# Reshaping a nanobody against a MutS-like N-terminal domain

The surface covered by the nanobody (VHH) combines an N-terminal helix, several strands and their adjoining loops, with hydrophobic side chains lying among polar ones. It belongs to a bacterial protein containing a DNA mismatch repair MutS-like N-terminal domain. All structures and binding changes described here are computed, not measured.

Target sequence: MIAKKLINRYKELKQQVPDCILVMQVGIFMQVMNDDAHTIAELTGLQLQMGGDVNQPVVVGGFPHSGLNKYVGLLVREGHSVAVALQDEQKERHIREIIRVEIQKL

Starting nanobody: QVQLVESGGGLVQAGGSLRLSCVVSGSVSGDVEFGWYRQAPGKQRELVAAISFNNMIYYVDSVKGRFTISKDNAKKTVYLQMNSLKPEDTADYFCNLENVVTPSLDVWGQGTQVTVSS

In silico complex, binder last:
Amino acid sequence: MIAKKLINRYKELKQQVPDCILVMQVGIFMQVMNDDAHTIAELTGLQLQMGGDVNQPVVVGGFPHSGLNKYVGLLVREGHSVAVALQDEQKERHIREIIRVEIQKL
Amino acid sequence: QVQLVESGGGLVQAGGSLRLSCVVSGSVSGDVEFGWYRQAPGKQRELVAAISFNNMIYYVDSVKGRFTISKDNAKKTVYLQMNSLKPEDTADYFCNLENVVTPSLDVWGQGTQVTVSS
């Protein structure tokens, strides 16, 4: 099960970028949760898992950090803005990059 | 006070198999990620396989379909099953543990040598 601290941090960061797909580093993996997990799975075939606890279930997908550029590229090509959160040595996670797609705003 | 001890390396003919073991001693929280890394002479250490605390699994492309990472929580052991070995797999293999929640130094084993003769 994903640690409650990681789920809470994802939700906190997502509030800063509600219009972006948030990919958050957890170790050597980039993780996505809930609606963002479903979006990336539709586009890429990424397998999803249930995480969290029985009272607060969370849908989780993940891919290796080494594939970050590939997955971000796919999301951007499909019109999704992406926020990338990275961990530091203190295992604190912060958004370090935001790639915004210029959607044709008519 | 967490320690990792690898075993199972050795000399094997191309096409052969080996199973590496990484035994974890000490107290470990459930929020850890395990990795197998390798380092060939003159090269940088590379990640070969990893298994997250929530069982996400990674393999580098060169070993997909040949290597399998697994863990046995009861034995506190992480395995790397290596099949269809190639001379290019020759390296020192290291087990690594990272806590993904608390700030701590990564834990590394001392390594086990795998030599694949052609």

Numbering runs sequentially along each chain rather than following an antibody scheme. Every swap is in the nanobody, and each round is compared with the running best, initially the starting design.

## E33→T/V101→T

The E33→T/V101→T variant is predicted to bind worse. In CDR1, E33 lies against target G27, I28 and F29 and hydrogen-bonds to the I28 backbone, whereas the shorter threonine only grazes F29. In CDR3, T101 keeps target L6 and adds K5. The shortened reach at position 33 is the likelier cause, and the starting design stands.

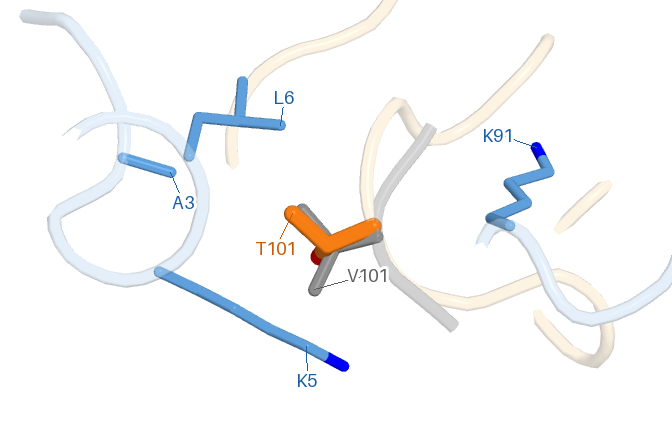
V101→T near target K5 and L6, with the old side chain gray, the new one orange and target residues blue. Only one of the repeated predictions is pictured each time, with dashes for its possible hydrogen bonds; the text counts only contacts that most of the models share.

## S52→N/P103→T

Introducing S52→N/P103→T brings a predicted improvement, and both swaps are carried forward. Position 52 in CDR2 still rests on target F29, and position 103 in CDR3 on target Q90. Elsewhere, nanobody D31 gains a hydrogen bond to the target A3 backbone while E98 loses one to target Q87. These contacts do not clearly explain the gain.

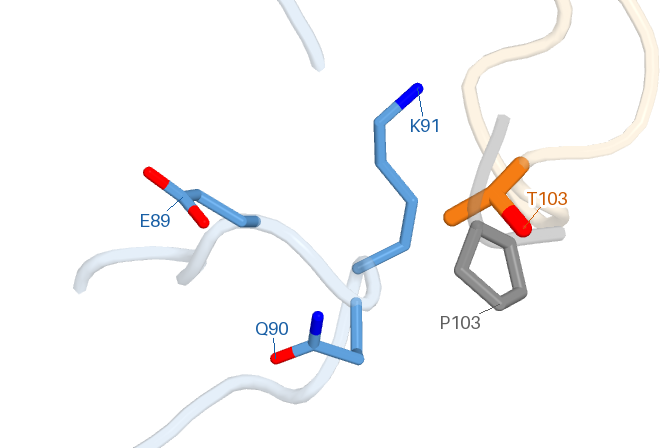
P103→T beside target E89, Q90 and K91.

## D31→E/M56→F

With D31→E/M56→F, modelled binding improves, and the pair joins the running best. E31 stays against target A3, though without the hydrogen bond. In CDR2, F56 retains methionine's contacts with target F29, Q31 and G62 and extends to Q49, V60 and G61, while nanobody N54 gains a hydrogen bond to target Q31. A flat ring plausibly suits strand surface left open by glycines, although neither swap is tested alone.

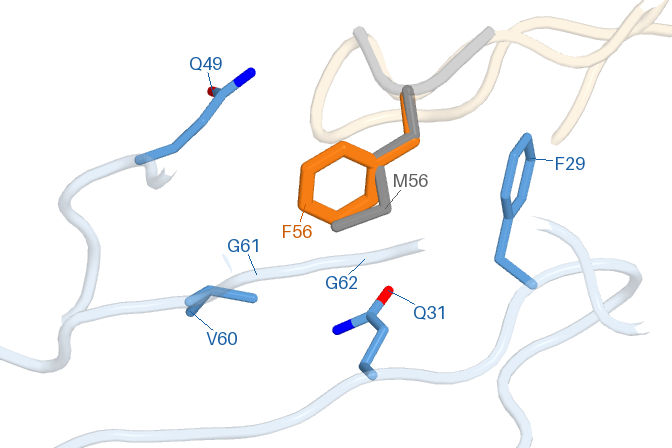
M56→F among target F29, Q31, Q49 and V60 to G62.

## F56→R/N99→H

For F56→R/N99→H, the computed result is a loss relative to the running best. Arginine hydrogen-bonds to target Q49 and the G62 backbone but covers less of the strands than the ring does. In CDR3, H99 touches target I2 and gives up a backbone hydrogen bond to target K91. The new polar contacts apparently cannot offset these losses.

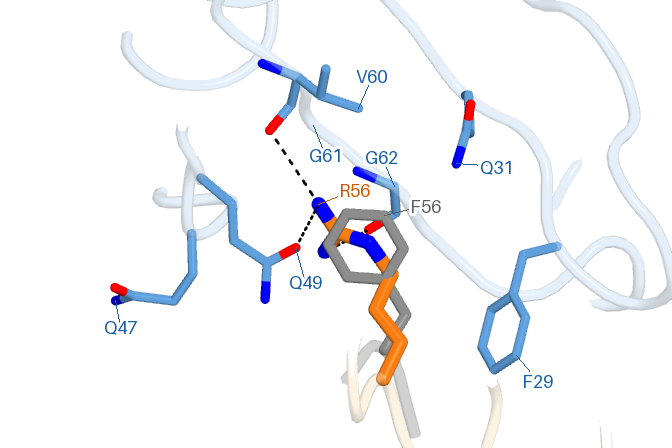
F56→R near target F29, Q49 and G62.

## N54→Y/F56→S

Following N54→Y/F56→S, predicted binding is reduced. Y54 packs against target I2, Q31 and V60 but lacks asparagine's hydrogen bond to Q31. The small S56 reaches only target F29, abandoning the rest of the ring's footprint. Either change could be responsible, and neither is kept.

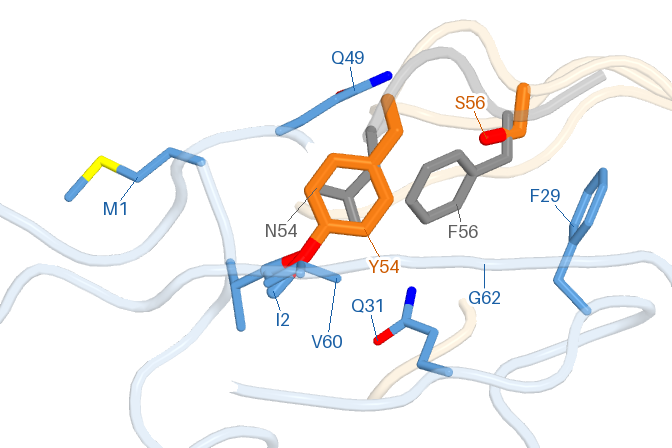
N54→Y/F56→S with target I2, F29, Q31 and V60.

## N55→Q

The N55→Q variant is predicted to bind about as well as the running best. N55 in CDR2 only brushes target Q49, and glutamine finds no lasting partner. The position seems peripheral, and asparagine stays.

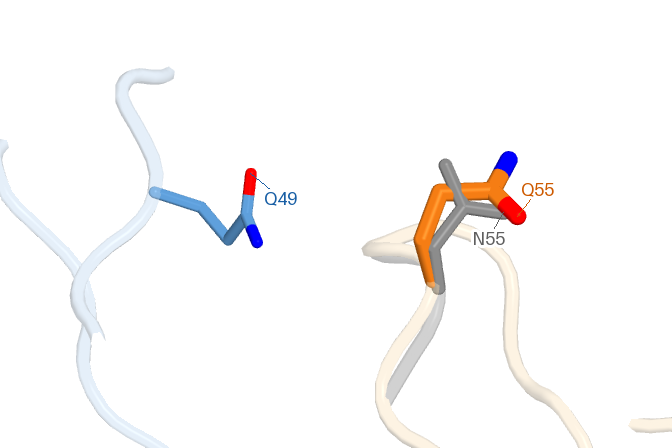
N55→Q beside target Q49.

## A50→M/N54→T

Introducing A50→M/N54→T gives a decline in modelled binding. In CDR2, M50 adds target F29 to alanine's contact with I28, but nanobody E33 stops packing against I28, perhaps through crowding. T54 exchanges hydrogen bonds with target Q31 and Q49 for contact with I2. Both swaps are dropped.

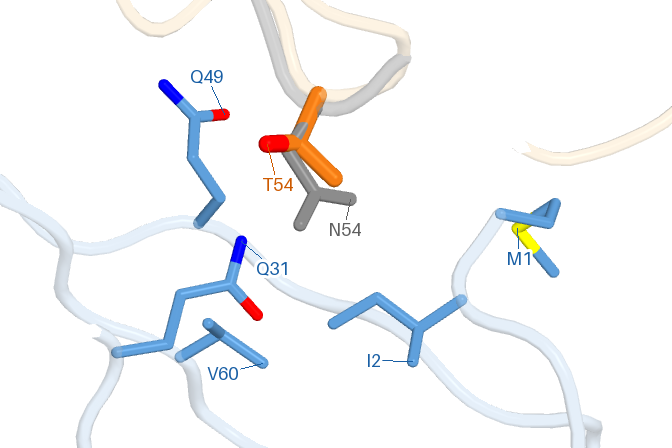
N54→T near target I2, Q31 and Q49.

## N54→G

With N54→G alone, predicted binding suffers. Glycine preserves the backbone hydrogen bond to target Q49 but has no side chain to offer target Q31. This points to the asparagine amide as a contributor, although added loop flexibility may also matter. N54 is retained.

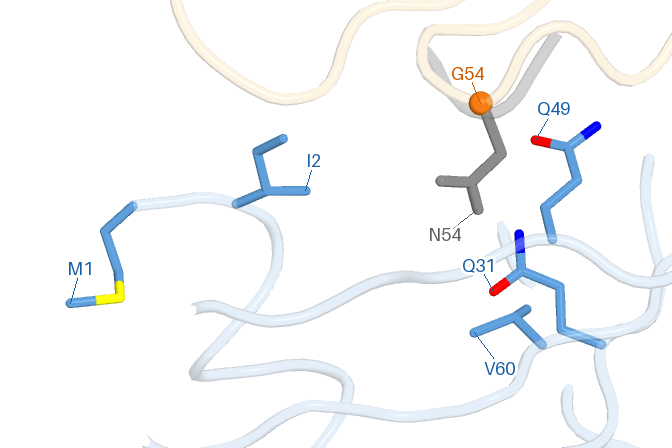
N54→G near target Q31 and Q49.

## F53→Y

For F53→Y, the computed result is a gain, making this the running best. The CDR2 ring keeps target L6 and V26, loses M1 and I2, and now hydrogen-bonds to target Q31, as does nanobody N52. Tyrosine probably suits this spot because it supplies a polar tip alongside hydrophobic packing.

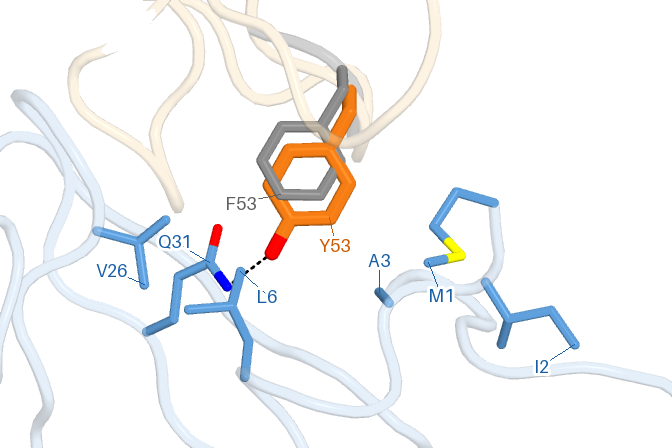
F53→Y among target I2, L6, V26 and Q31.

## E31→Y/N54→G

Following E31→Y/N54→G, predicted binding is greatly reduced. Y31 touches target I2 and A3 but loses the hydrogen bond to the A3 backbone that E31 makes in the running best. Nanobody positions 52, 53 and 54 all lose their hydrogen bonds to target Q31. N54→G is already unfavorable alone, and the bulky tyrosine may compound the disruption.

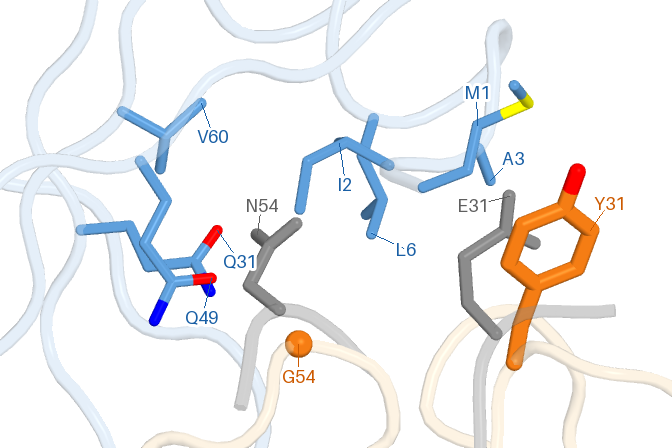
E31→Y/N54→G with target I2, A3, Q31 and Q49.

## F56→G/V100→Q

The F56→G/V100→Q variant is predicted to bind far worse. In CDR3, Q100 keeps valine's contacts with target V26 and R93 and adds a hydrogen bond to the G27 backbone. G56, however, scarcely reaches target F29, and nanobody N52 and N54 both release target Q31. Removing the ring is the more plausible cause, since it may also brace its neighbors.

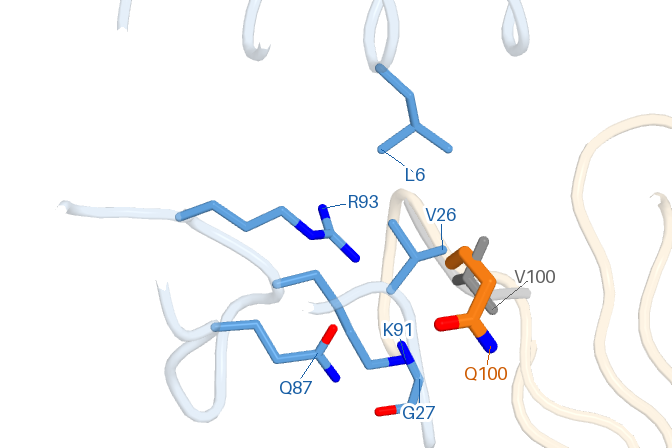
V100→Q near target V26, G27 and R93.

## E33→F/I57→L

Introducing E33→F/I57→L produces a large predicted decline. F33 touches only target I28 and cannot hydrogen-bond to its backbone, while CDR2 position 57 remains marginal. Nanobody A50 loses target I28, and N52 and N54 lose target Q31, suggesting that the rigid ring unsettles the adjacent loop.

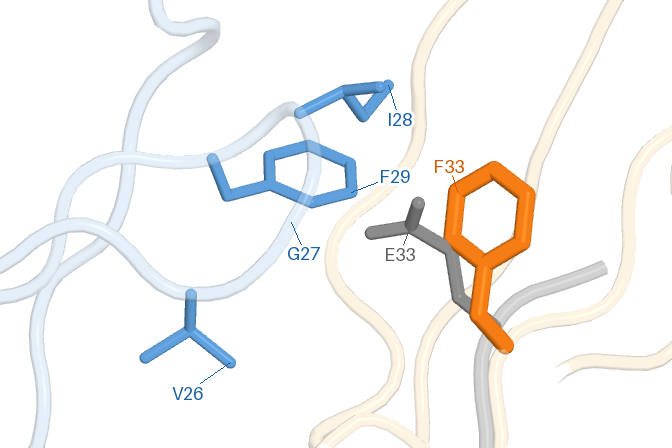
E33→F beside target V26 to F29.

## E33→Q

With E33→Q, modelled binding is essentially unaffected, and E33 stays. Glutamine packs against fewer residues but preserves both the contact with target I28 and the hydrogen bond to its backbone. Length and hydrogen bonding thus appear more important here than charge.

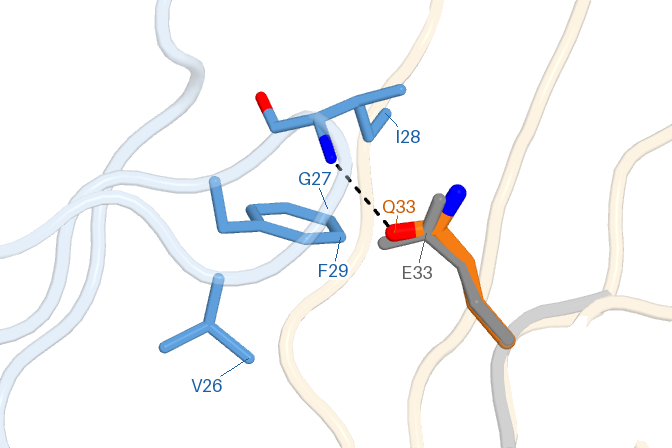
E33→Q beside target G27, I28 and F29.

## I57→V

For I57→V, the computed result is parity with the running best, which is unchanged. Both side chains merely skim target F29 and P64, so removing one carbon probably sacrifices little.

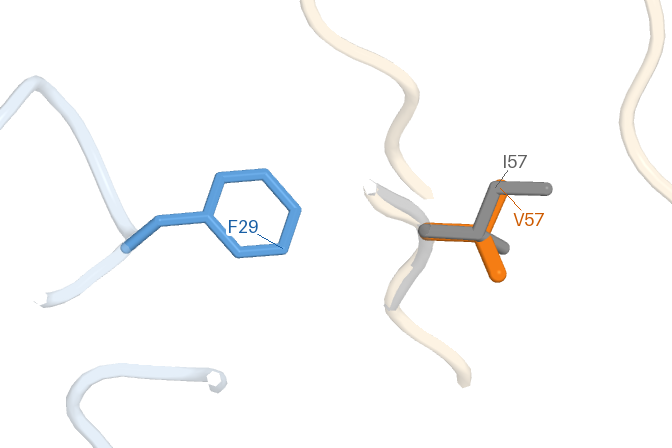
I57→V near target F29.

## E31→Q/Y58→F

Following E31→Q/Y58→F, predicted binding is largely unaltered, and neither swap is adopted. The nanobody's new glutamine keeps the hydrogen bond to the target A3 backbone, with less packing. In CDR2, F58 meets target I28, F29 and P64 just as tyrosine does. Both the charge and the hydroxyl seem dispensable.

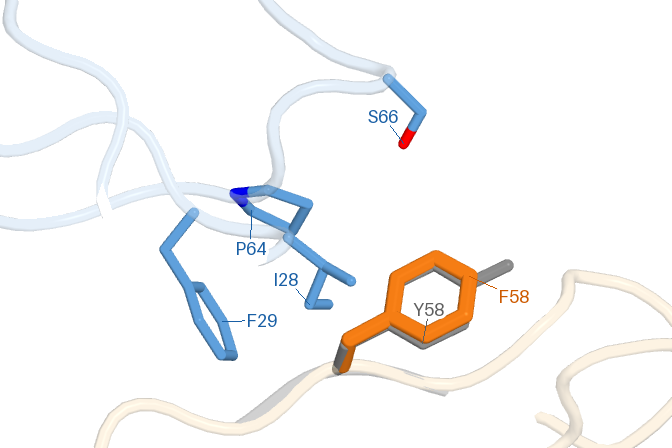
Y58→F near target I28, F29 and P64.

## G30→S/Y58→A

The G30→S/Y58→A variant is predicted to bind better and becomes the running best. In CDR1, serine reaches target I2 where glycine has no stable contact. A58 keeps target F29 and P64 but loses I28, as does framework L47, while nanobody A50 gains F29. Less bulk may let CDR2 settle differently, but the gain cannot be assigned to either swap.

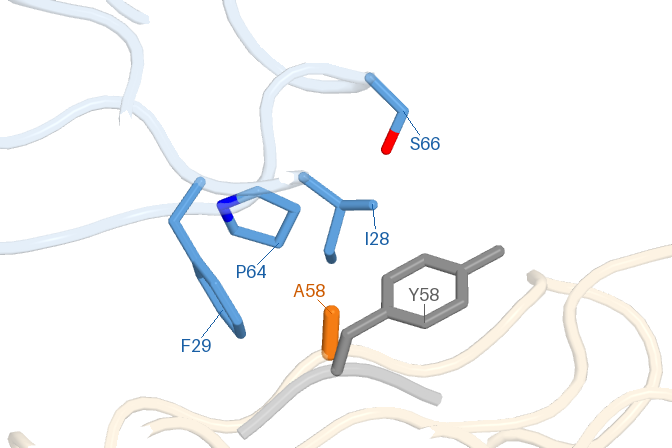
Y58→A near target I28, F29 and P64.

## E33→F/A50→M

Introducing E33→F/A50→M causes a steep predicted decline, and the pair is discarded. No reliable bound arrangement emerges, so new contacts cannot be described. E33 and A50 both lie against target I28 and F29, and adding bulk at both may overfill that space.

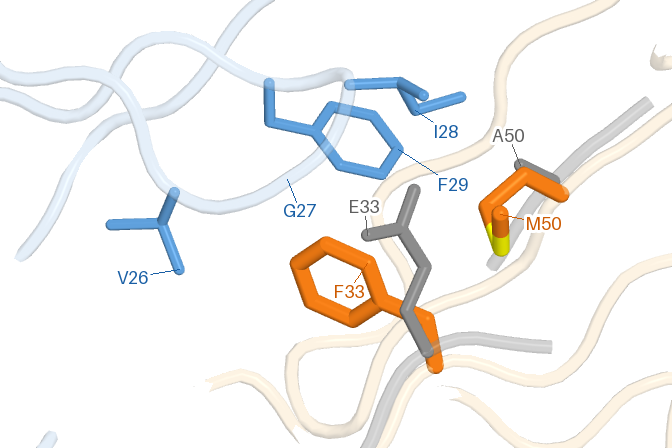
E33→F/A50→M with target V26 to F29.

## S30→L

With S30→L, modelled binding is effectively unchanged, and serine stays. Leucine touches target I2 just as serine does, so the extra hydrophobic bulk apparently finds nothing more to bury.

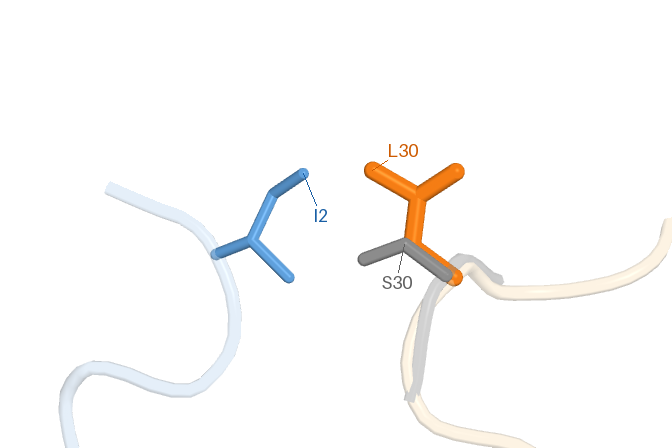
S30→L beside target I2.

## The final design

The best design overall carries G30→S/D31→E/S52→N/F53→Y/M56→F/Y58→A/P103→T. Its interface is modelled with confidence, and it is predicted to bind far better than the starting nanobody.

Final nanobody: QVQLVESGGGLVQAGGSLRLSCVVSGSVSSEVEFGWYRQAPGKQRELVAAINYNNFIAYVDSVKGRFTISKDNAKKTVYLQMNSLKPEDTADYFCNLENVVTTSLDVWGQGTQVTVSS

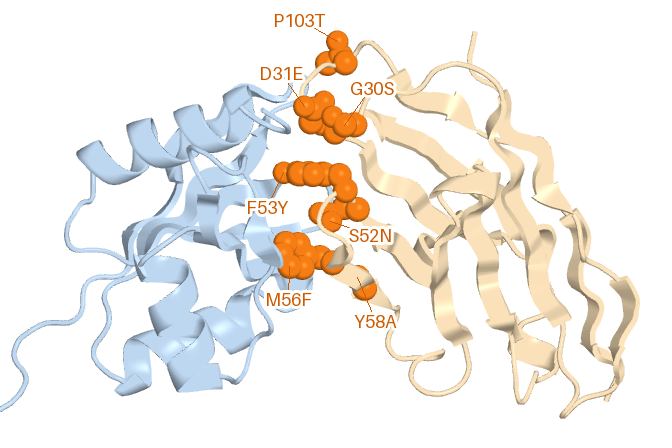
The final complex, with the target pale blue, the nanobody pale orange and side chains that differ from the start as orange spheres.

## What this target wants from a binder

The predictions favor an interface centered on CDR2. An aromatic ring at nanobody position 56 covers target F29, Q31, Q49 and V60 to G62, while N52, Y53 and N54 hydrogen-bond to target Q31. Single swaps support tyrosine at 53 and asparagine at 54; the evidence for F56 comes from paired swaps.

In CDR1, the predictions favor glutamate or glutamine at 31 and 33, reaching the backbones of target A3 and I28. Alanines at 50 and 58 fit against target F29. CDR3 completes the modelled interface, with E98 forming a salt bridge to target K91, V100 and V101 meeting target V26 and L6, and T103 resting on target Q90. Nanobody positions 55 and 57 tolerate conservative swaps, and 30 accepts serine or leucine.

The predictions argue against losing N54 and, less directly, against small or charged residues at 56, aromatics at 31 or 33, threonine at 33 and methionine at 50.